# Reading a nanobody interface on VapC, one substitution at a time

The target is ribonuclease VapC, from bacteria: MILVDTSVWIDHFRHSEPLLAEALVRQEVVMHPMVIGELATGNLRDRAQTLSDLRSLPPASEASFGEGLHFLESRKLHGKGLGWIDIQLLASAVLGSFRLWSSDKRLRDAAKALDVAFEPKRTS

The starting binder is a nanobody (VHH), numbered sequentially along the chain: QVQLQESGGGLVQAGGSLRLSCAASGNDLKSYYVGWYRQAPGKEREFVAGILDDSTDYADSVKGRFTISRDNAKNTVYLQMNSLKPEDTAVYYCAAIEPYSVPAYWGQGTQVTVSS

No laboratory measurement of binding stands behind anything below; the structures and the outcomes alike were computed.

## The middle of CDR3: positions 97 and 102

The first step began from the starting binder as the working design and made two substitutions in CDR3, I to N at position 97 and V to W at position 102. The binder's I97 had lain against the target's A21, L24 and V25, which sit together on a helix. Its V102 had been more deeply engaged, touching the target's W9, F13, D53, L54 and L57. The pair was predicted to yield a much looser binder of the target, so the working design stayed as it was. The model found no placement it trusted for the variant, which leaves no new contacts to compare. A likely reason is that N is polar and short where I had offered a hydrophobic surface, while W is far larger than the V it replaced, but the two effects cannot be separated.

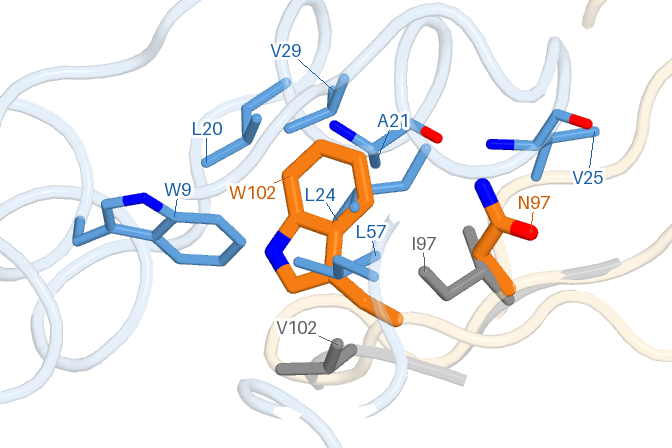
Close-up of I97N and V102W laid onto the earlier design's pose, with the old side chains gray, the new ones orange and the target's residues, among them W9, A21, L24, V25 and L57, in blue. Only one of the repeated predictions is pictured each time, with dashes for its possible hydrogen bonds; the text goes by what most predictions agree on, which may be fewer bonds.

The second step spread four substitutions over three loops: Y to K at position 33 in CDR1, L to I at position 52 in CDR2, and Y to I at position 100 and V to R at position 102 in CDR3. In the working design, Y33 touched the target's E22 and V25, L52 rested on its P18, Y100 met its R14, H15 and S16, and V102 kept the contacts already described. With all four in place, modelled binding to the target dropped sharply, and none of them was kept. Again there was no trustworthy pose. The plainest suspect is R102, a charged side chain facing mostly hydrophobic residues, though four changes at once prove nothing about any one of them.

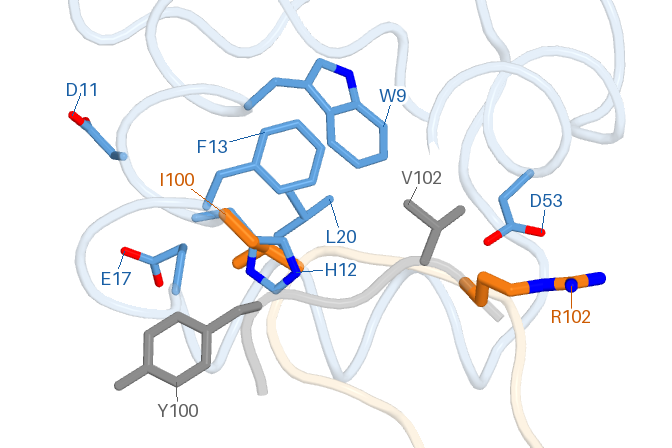
Close-up of Y100I and V102R laid onto the earlier design's pose, near the target's W9, H12, F13, L20 and D53.

The third step returned to position 97 with I to Q, and added S to R at position 101. I97 still lay on the target's A21, L24 and V25, while S101 contributed only a hydrogen bond from its backbone to the target's H12. Compared with the working design, this pair produced much tighter predicted binding and became the new working design. Q97 kept all three helix contacts and added a hydrogen bond to H12. R101 kept the backbone bond to H12 and formed a salt bridge with the target's D46. Opposite charges probably helped at 101, but the two substitutions were only seen together. There were small losses elsewhere, including V102's contact with F13.

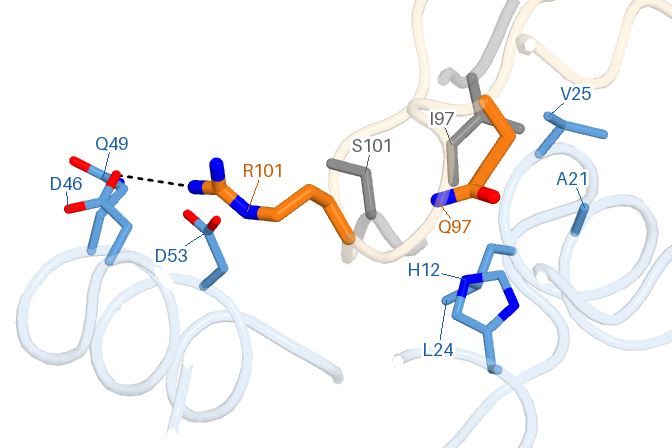
Close-up of I97Q and S101R beside the target's H12, A21, L24, V25, D46 and D53.

The fourth step tried T to Y at position 56 in CDR2 together with Q to Y at position 97. T56 had no steady contact with the target; Q97 had the helix contacts and the bond to H12 just described. Scored against the target, the variant showed a large predicted loss in affinity, and Q97 and T56 were retained. No confident placement emerged. Y is bulkier than Q, so crowding against the helix is a reasonable guess, with the caveat that Y56 may have contributed.

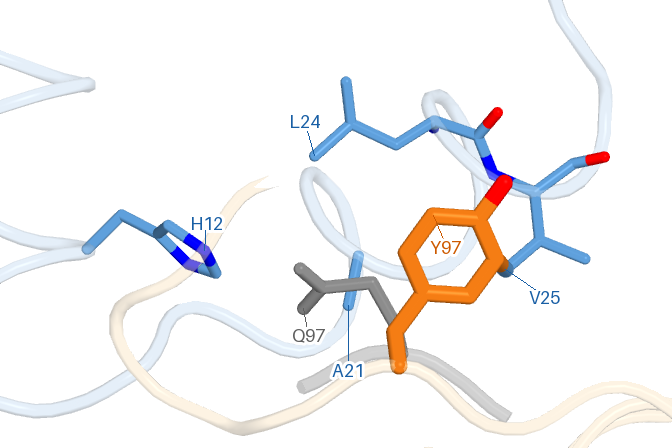
Close-up of Q97Y by the target's H12, A21, L24 and V25.

## CDR1 and the tip of CDR3: positions 33 and 100

The fifth step made four substitutions: D to N at position 28 and Y to W at position 33, both in CDR1, D to N at position 57 in CDR2, and Y to R at position 100 in CDR3. Neither D28 nor D57 had a steady contact in the working design. Y33 touched the target's A21, E22 and V25. Y100 reached its F13, R14, H15, S16 and R45, with a backbone hydrogen bond to S16. The combination was predicted to yield a tighter binder of the target, and all four substitutions were carried forward. W33 held its earlier contacts and added P18, as a larger aromatic ring plausibly could. N57 came only marginally close to E22 and T123, and N28 touched nothing steadily. R100 kept most of its neighbors but now sat near the target's R45, a like charge that should not help. Q97 also lost its bond to H12, so the gain came despite some unfavorable changes, and no single substitution can claim it.

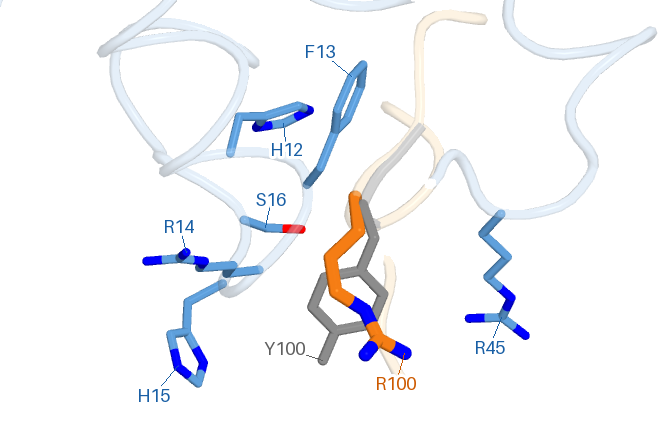
Close-up of Y100R among the target's H12, F13, R14, H15, S16 and R45.

The sixth step replaced W with R at position 33 and Q with V at position 97. W33 covered the target's P18, A21, E22 and V25, and Q97 lay on A21, L24 and V25. Per the model, binding to the target fell far below that of the working design, which was therefore left unchanged. No reliable pose came back. R might have been drawn to the acidic E22, but it gives up the aromatic surface that W had set against P18, A21 and V25, and that may have mattered more.

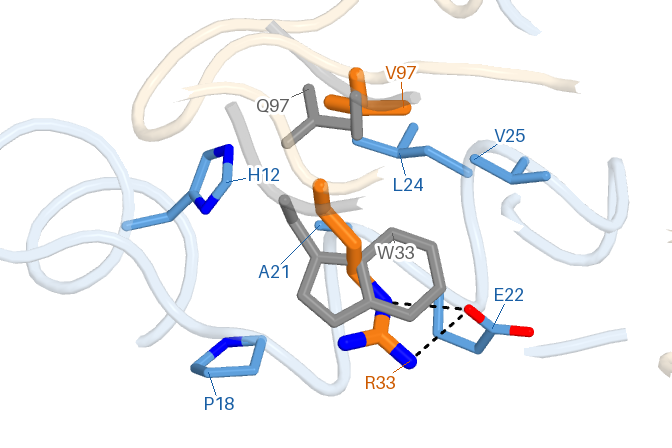
Close-up of W33R and Q97V near the target's P18, A21, E22, L24 and V25.

The seventh step paired Q to L at position 97 with R to W at position 100. Q97 still had its three helix contacts; R100 touched the target's F13, R14 and H15, bonded to S16 through its backbone and stood close to R45. When compared with the working design, the pair produced much looser predicted binding and was set aside. The model offered no dependable placement, and the earlier contacts do not explain why: L is close in character to the I that the starting binder carried at 97, and an aromatic Y had once occupied position 100.

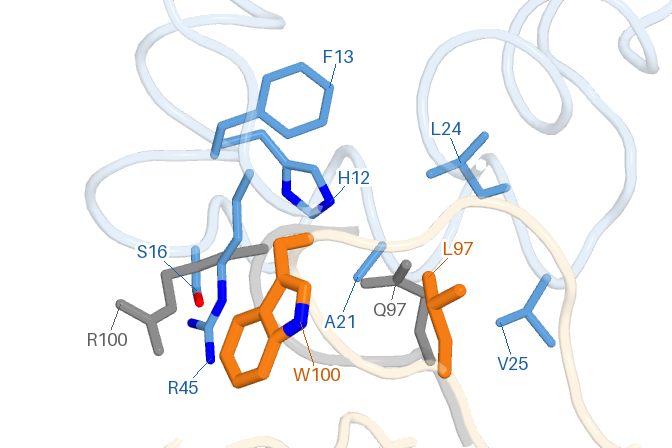
Close-up of Q97L and R100W with the target's H12, F13, A21, L24, V25 and R45.

## The loop-facing side of CDR3: positions 98 to 101

The eighth step changed four CDR3 residues: E to Q at position 98, P to I at position 99, R to E at position 101 and A to V at position 104. E98 and P99 made only marginal contact, with the target's H12 and S16 respectively. R101 held its backbone bond to H12 and its salt bridge with D46, and A104 rested on V25. The variant showed a large predicted loss in affinity for the target, so the working design stood. Here a pose was available. Q98 and I99 were as marginal as before, V104 gained L24, and E101 traded the salt bridge with D46 for one with R45. Meanwhile W33 lost E22, and L52 lost both S16 and P18. Putting an acid near the acidic D46 may have shifted the binder, but the four changes remain entangled.

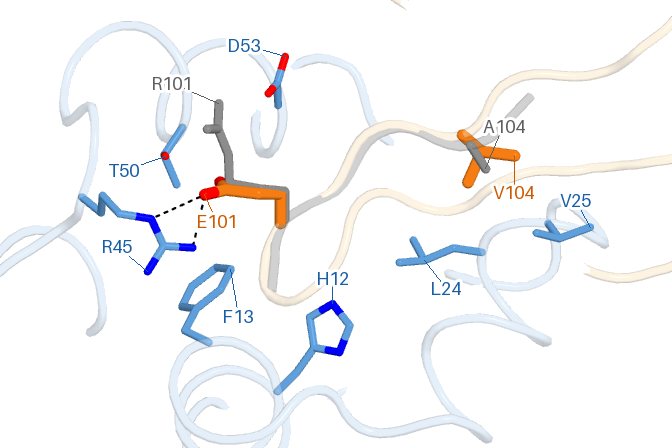
Close-up of R101E and A104V by the target's H12, L24, V25, R45 and D53.

The ninth step combined Y to D at position 58 in CDR2 with R to L at position 100. Y58 had no steady contact, and R100 was placed as before, close to the like-charged R45. The pair was predicted to yield a looser binder of the target, and R100 and Y58 remained. L100 kept F13 and H15, gained side-chain contact with S16, retained the backbone bond there and lost R14. D58 still touched nothing steadily. These contacts do not account for the result, since removing a like charge might have been expected to help.

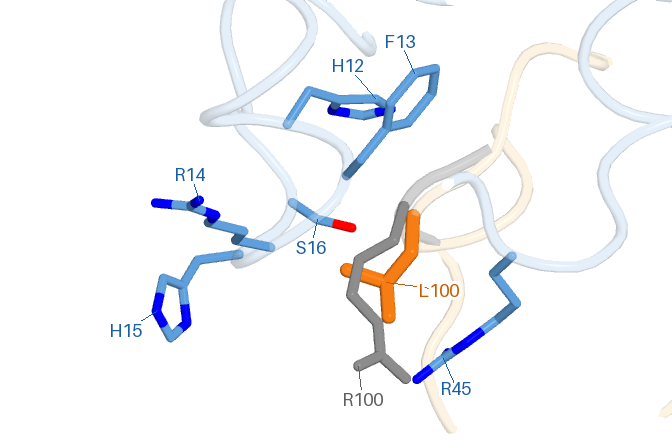
Close-up of R100L among the target's F13, R14, H15, S16 and R45.

The tenth step substituted R to T at position 100 and R to H at position 101. The first R had its contacts with F13, R14 and H15 and its unfavorable proximity to R45; the second had its salt bridge with D46. Modelled binding to the target dropped, and neither substitution was adopted. T100 formed a hydrogen bond to R45 and kept the backbone bond to S16, but of the three side-chain neighbors only F13 remained. H101 kept the backbone bond to H12 and met D46 through a hydrogen bond. The loss of a salt bridge and of contact area may together explain the decline.

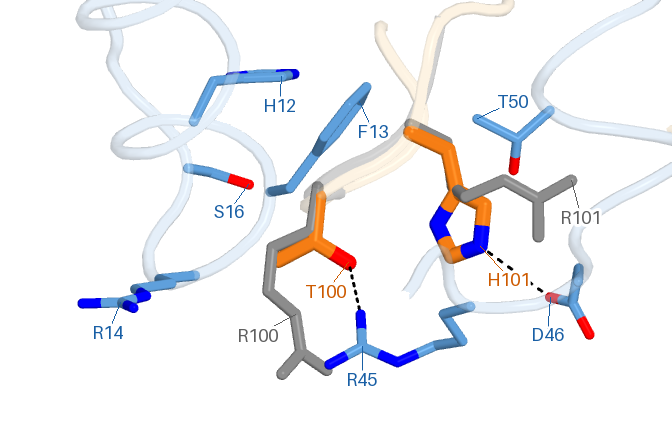
Close-up of R100T and R101H near the target's F13, R14, S16, R45 and D46.

The eleventh step tried P to S at position 99 with R to E at position 100. P99 was only marginally near the target's S16, and R100 still faced R45 with the same charge. Compared with the working design, the pair produced tighter predicted binding and replaced it. S99 formed a hydrogen bond to S16. E100 kept F13, R14, H15 and the backbone bond to S16, and now made a salt bridge with R45. V102 also regained F13. Turning a like-charge encounter into an attraction is the likeliest help, although S99 arrived in the same step.

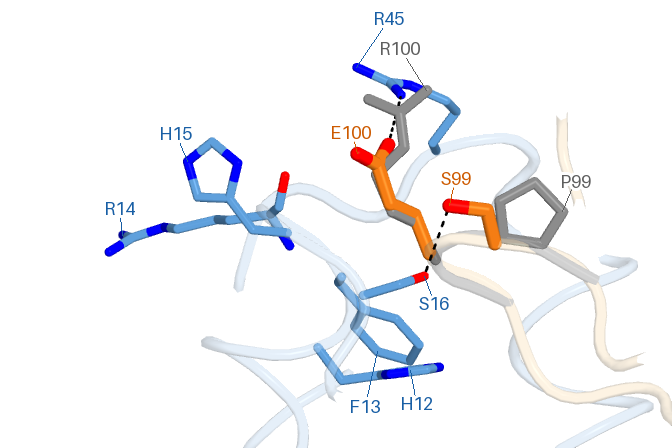
Close-up of P99S and R100E with the target's F13, R14, H15, S16 and R45.

## CDR2 and the far end of CDR3: positions 52, 103 and 104

The twelfth step replaced L with Y at position 52 and P with F at position 103. L52 rested on the target's S16 and P18, and P103 on its D53. Scored against the target, the variant showed a large predicted loss in affinity, and both original residues stayed. There was no confident pose to examine. Both new side chains are larger aromatics, so lack of room is possible at either site.

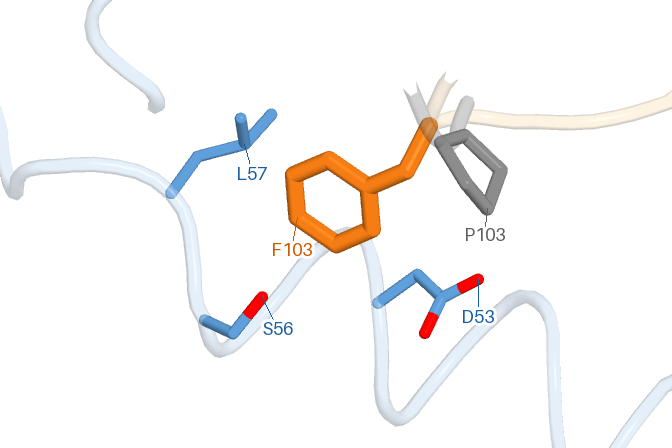
Close-up of P103F beside the target's D53, S56 and L57.

The thirteenth step set L to S at position 52 alongside R to M at position 101. L52 had the same two neighbors, and R101 by now formed salt bridges with both D46 and D53 in addition to its backbone bond to H12. This pair was predicted to yield a far looser binder of the target, so it went no further. Once more the model settled on no placement. M carries no charge to offer the two acids, and S gives up L's hydrophobic bulk; either could be responsible.

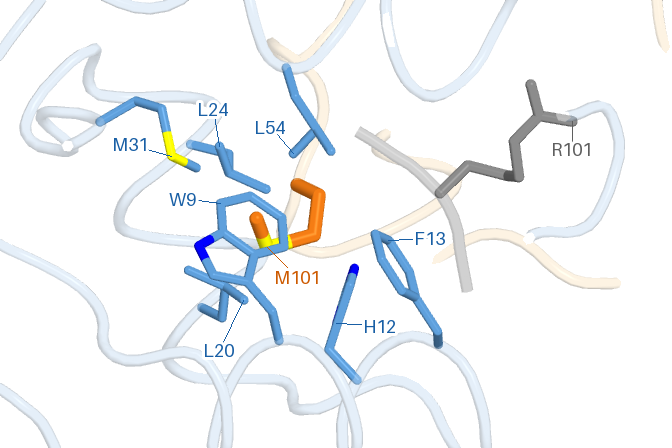
Close-up of R101M laid onto the earlier design's pose, with the target's W9, H12, F13, L24 and L54.

The fourteenth step made four substitutions: L to A at position 52, N to S at position 57, P to V at position 103 and A to L at position 104. L52 touched S16 and P18, N57 came marginally near E22 and R122, P103 lay on D53, and A104 on V25. Per the model, binding to the target fell steeply, and the working design was retained. No trusted pose resulted. A at 52 offers less hydrophobic surface and L at 104 needs more space, but the combination does not say which counted.

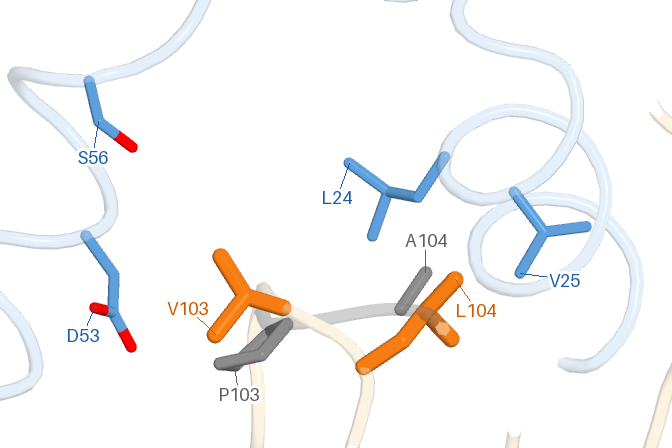
Close-up of P103V and A104L by the target's L24, V25, D53 and S56.

## Aromatic side chains across CDR2 and CDR3

The fifteenth step brought in four aromatic residues: T to Y at position 56, Q to W at position 97, S to H at position 99 and E to Y at position 100. T56 had no steady contact. Q97 lay on A21, L24 and V25, S99 was hydrogen-bonded to S16, and E100 had its salt bridge with R45 and its contacts with F13, R14 and H15. The set produced much looser predicted binding than the working design, which carried on unchanged. No pose was reliable. Added bulk is one candidate and the loss of E100's charge another.

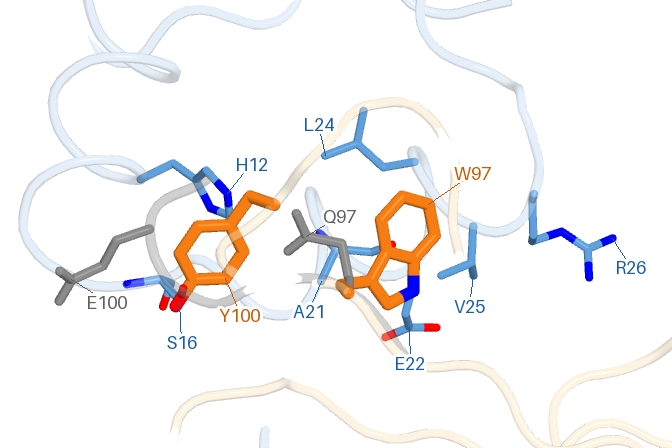
Close-up of Q97W and E100Y laid onto the earlier design's pose, near the target's H12, S16, A21, L24, V25 and R26.

The sixteenth step joined E to Y at position 100 with A to F at position 104. E100 was as just described, and A104 rested on V25. The result was a large predicted loss in affinity for the target, and neither substitution was kept. The variant had no confident placement. Y cannot replace E's salt bridge with R45, and F is much larger than A, so both are plausible contributors.

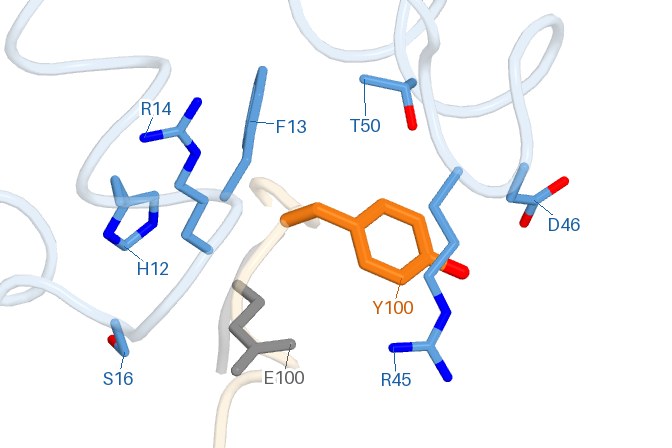
Close-up of E100Y by the target's H12, F13, R14, S16 and R45.

## The best design

The design that came out of the eleventh step was never overtaken, and it is predicted to bind far more tightly than the starting binder. It differs from the start by D28N, Y33W, D57N, I97Q, P99S, Y100E and S101R: QVQLQESGGGLVQAGGSLRLSCAASGNNLKSYWVGWYRQAPGKEREFVAGILDDSTNYADSVKGRFTISRDNAKNTVYLQMNSLKPEDTAVYYCAAQESERVPAYWGQGTQVTVSS

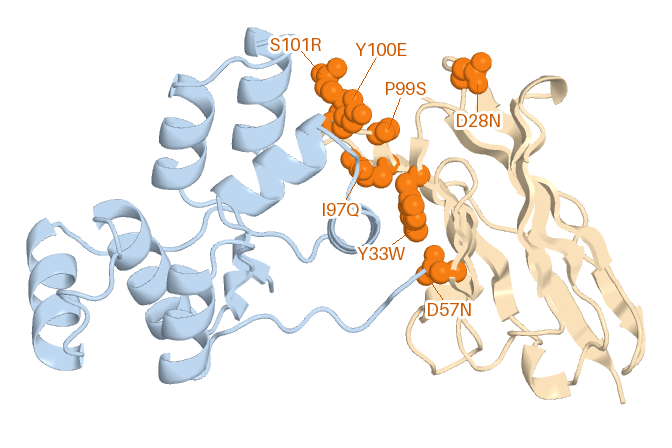
The whole final complex, with the target pale blue, the binder pale orange and the side chains that differ from the start shown as orange spheres.

## What this target wants from a binder

The predictions favor a binder that sets modest, well-fitted side chains against the target's helix and places charge where the target's loops and acids can answer it. On the helix side, an aromatic residue at 33 suits P18, A21, E22 and V25, with W part of a predicted gain and K and R both part of large losses. Q at 97 fits A21, L24 and V25; N, Y, V, L and W there all appeared in failed combinations. V at 102 serves the mostly hydrophobic patch of W9, F13, L54 and L57, where neither W nor R was tolerated in company.

At the loops, the predictions favor E at 100, opposite R45, over R, L or T, and R at 101, opposite D46 and D53, over E, H or M. S at 99 adds a hydrogen bond to S16. L at 52, P at 103 and A at 104 are best left alone on this evidence, since every combination that altered them fared worse.

What to avoid, then, is extra bulk at 97, 102 and 104, like charges facing R45 or the two acids, and lost hydrophobic surface at 33 and 52. These remain cautious lessons: every step changed at least two residues, so no position was ever tested entirely alone.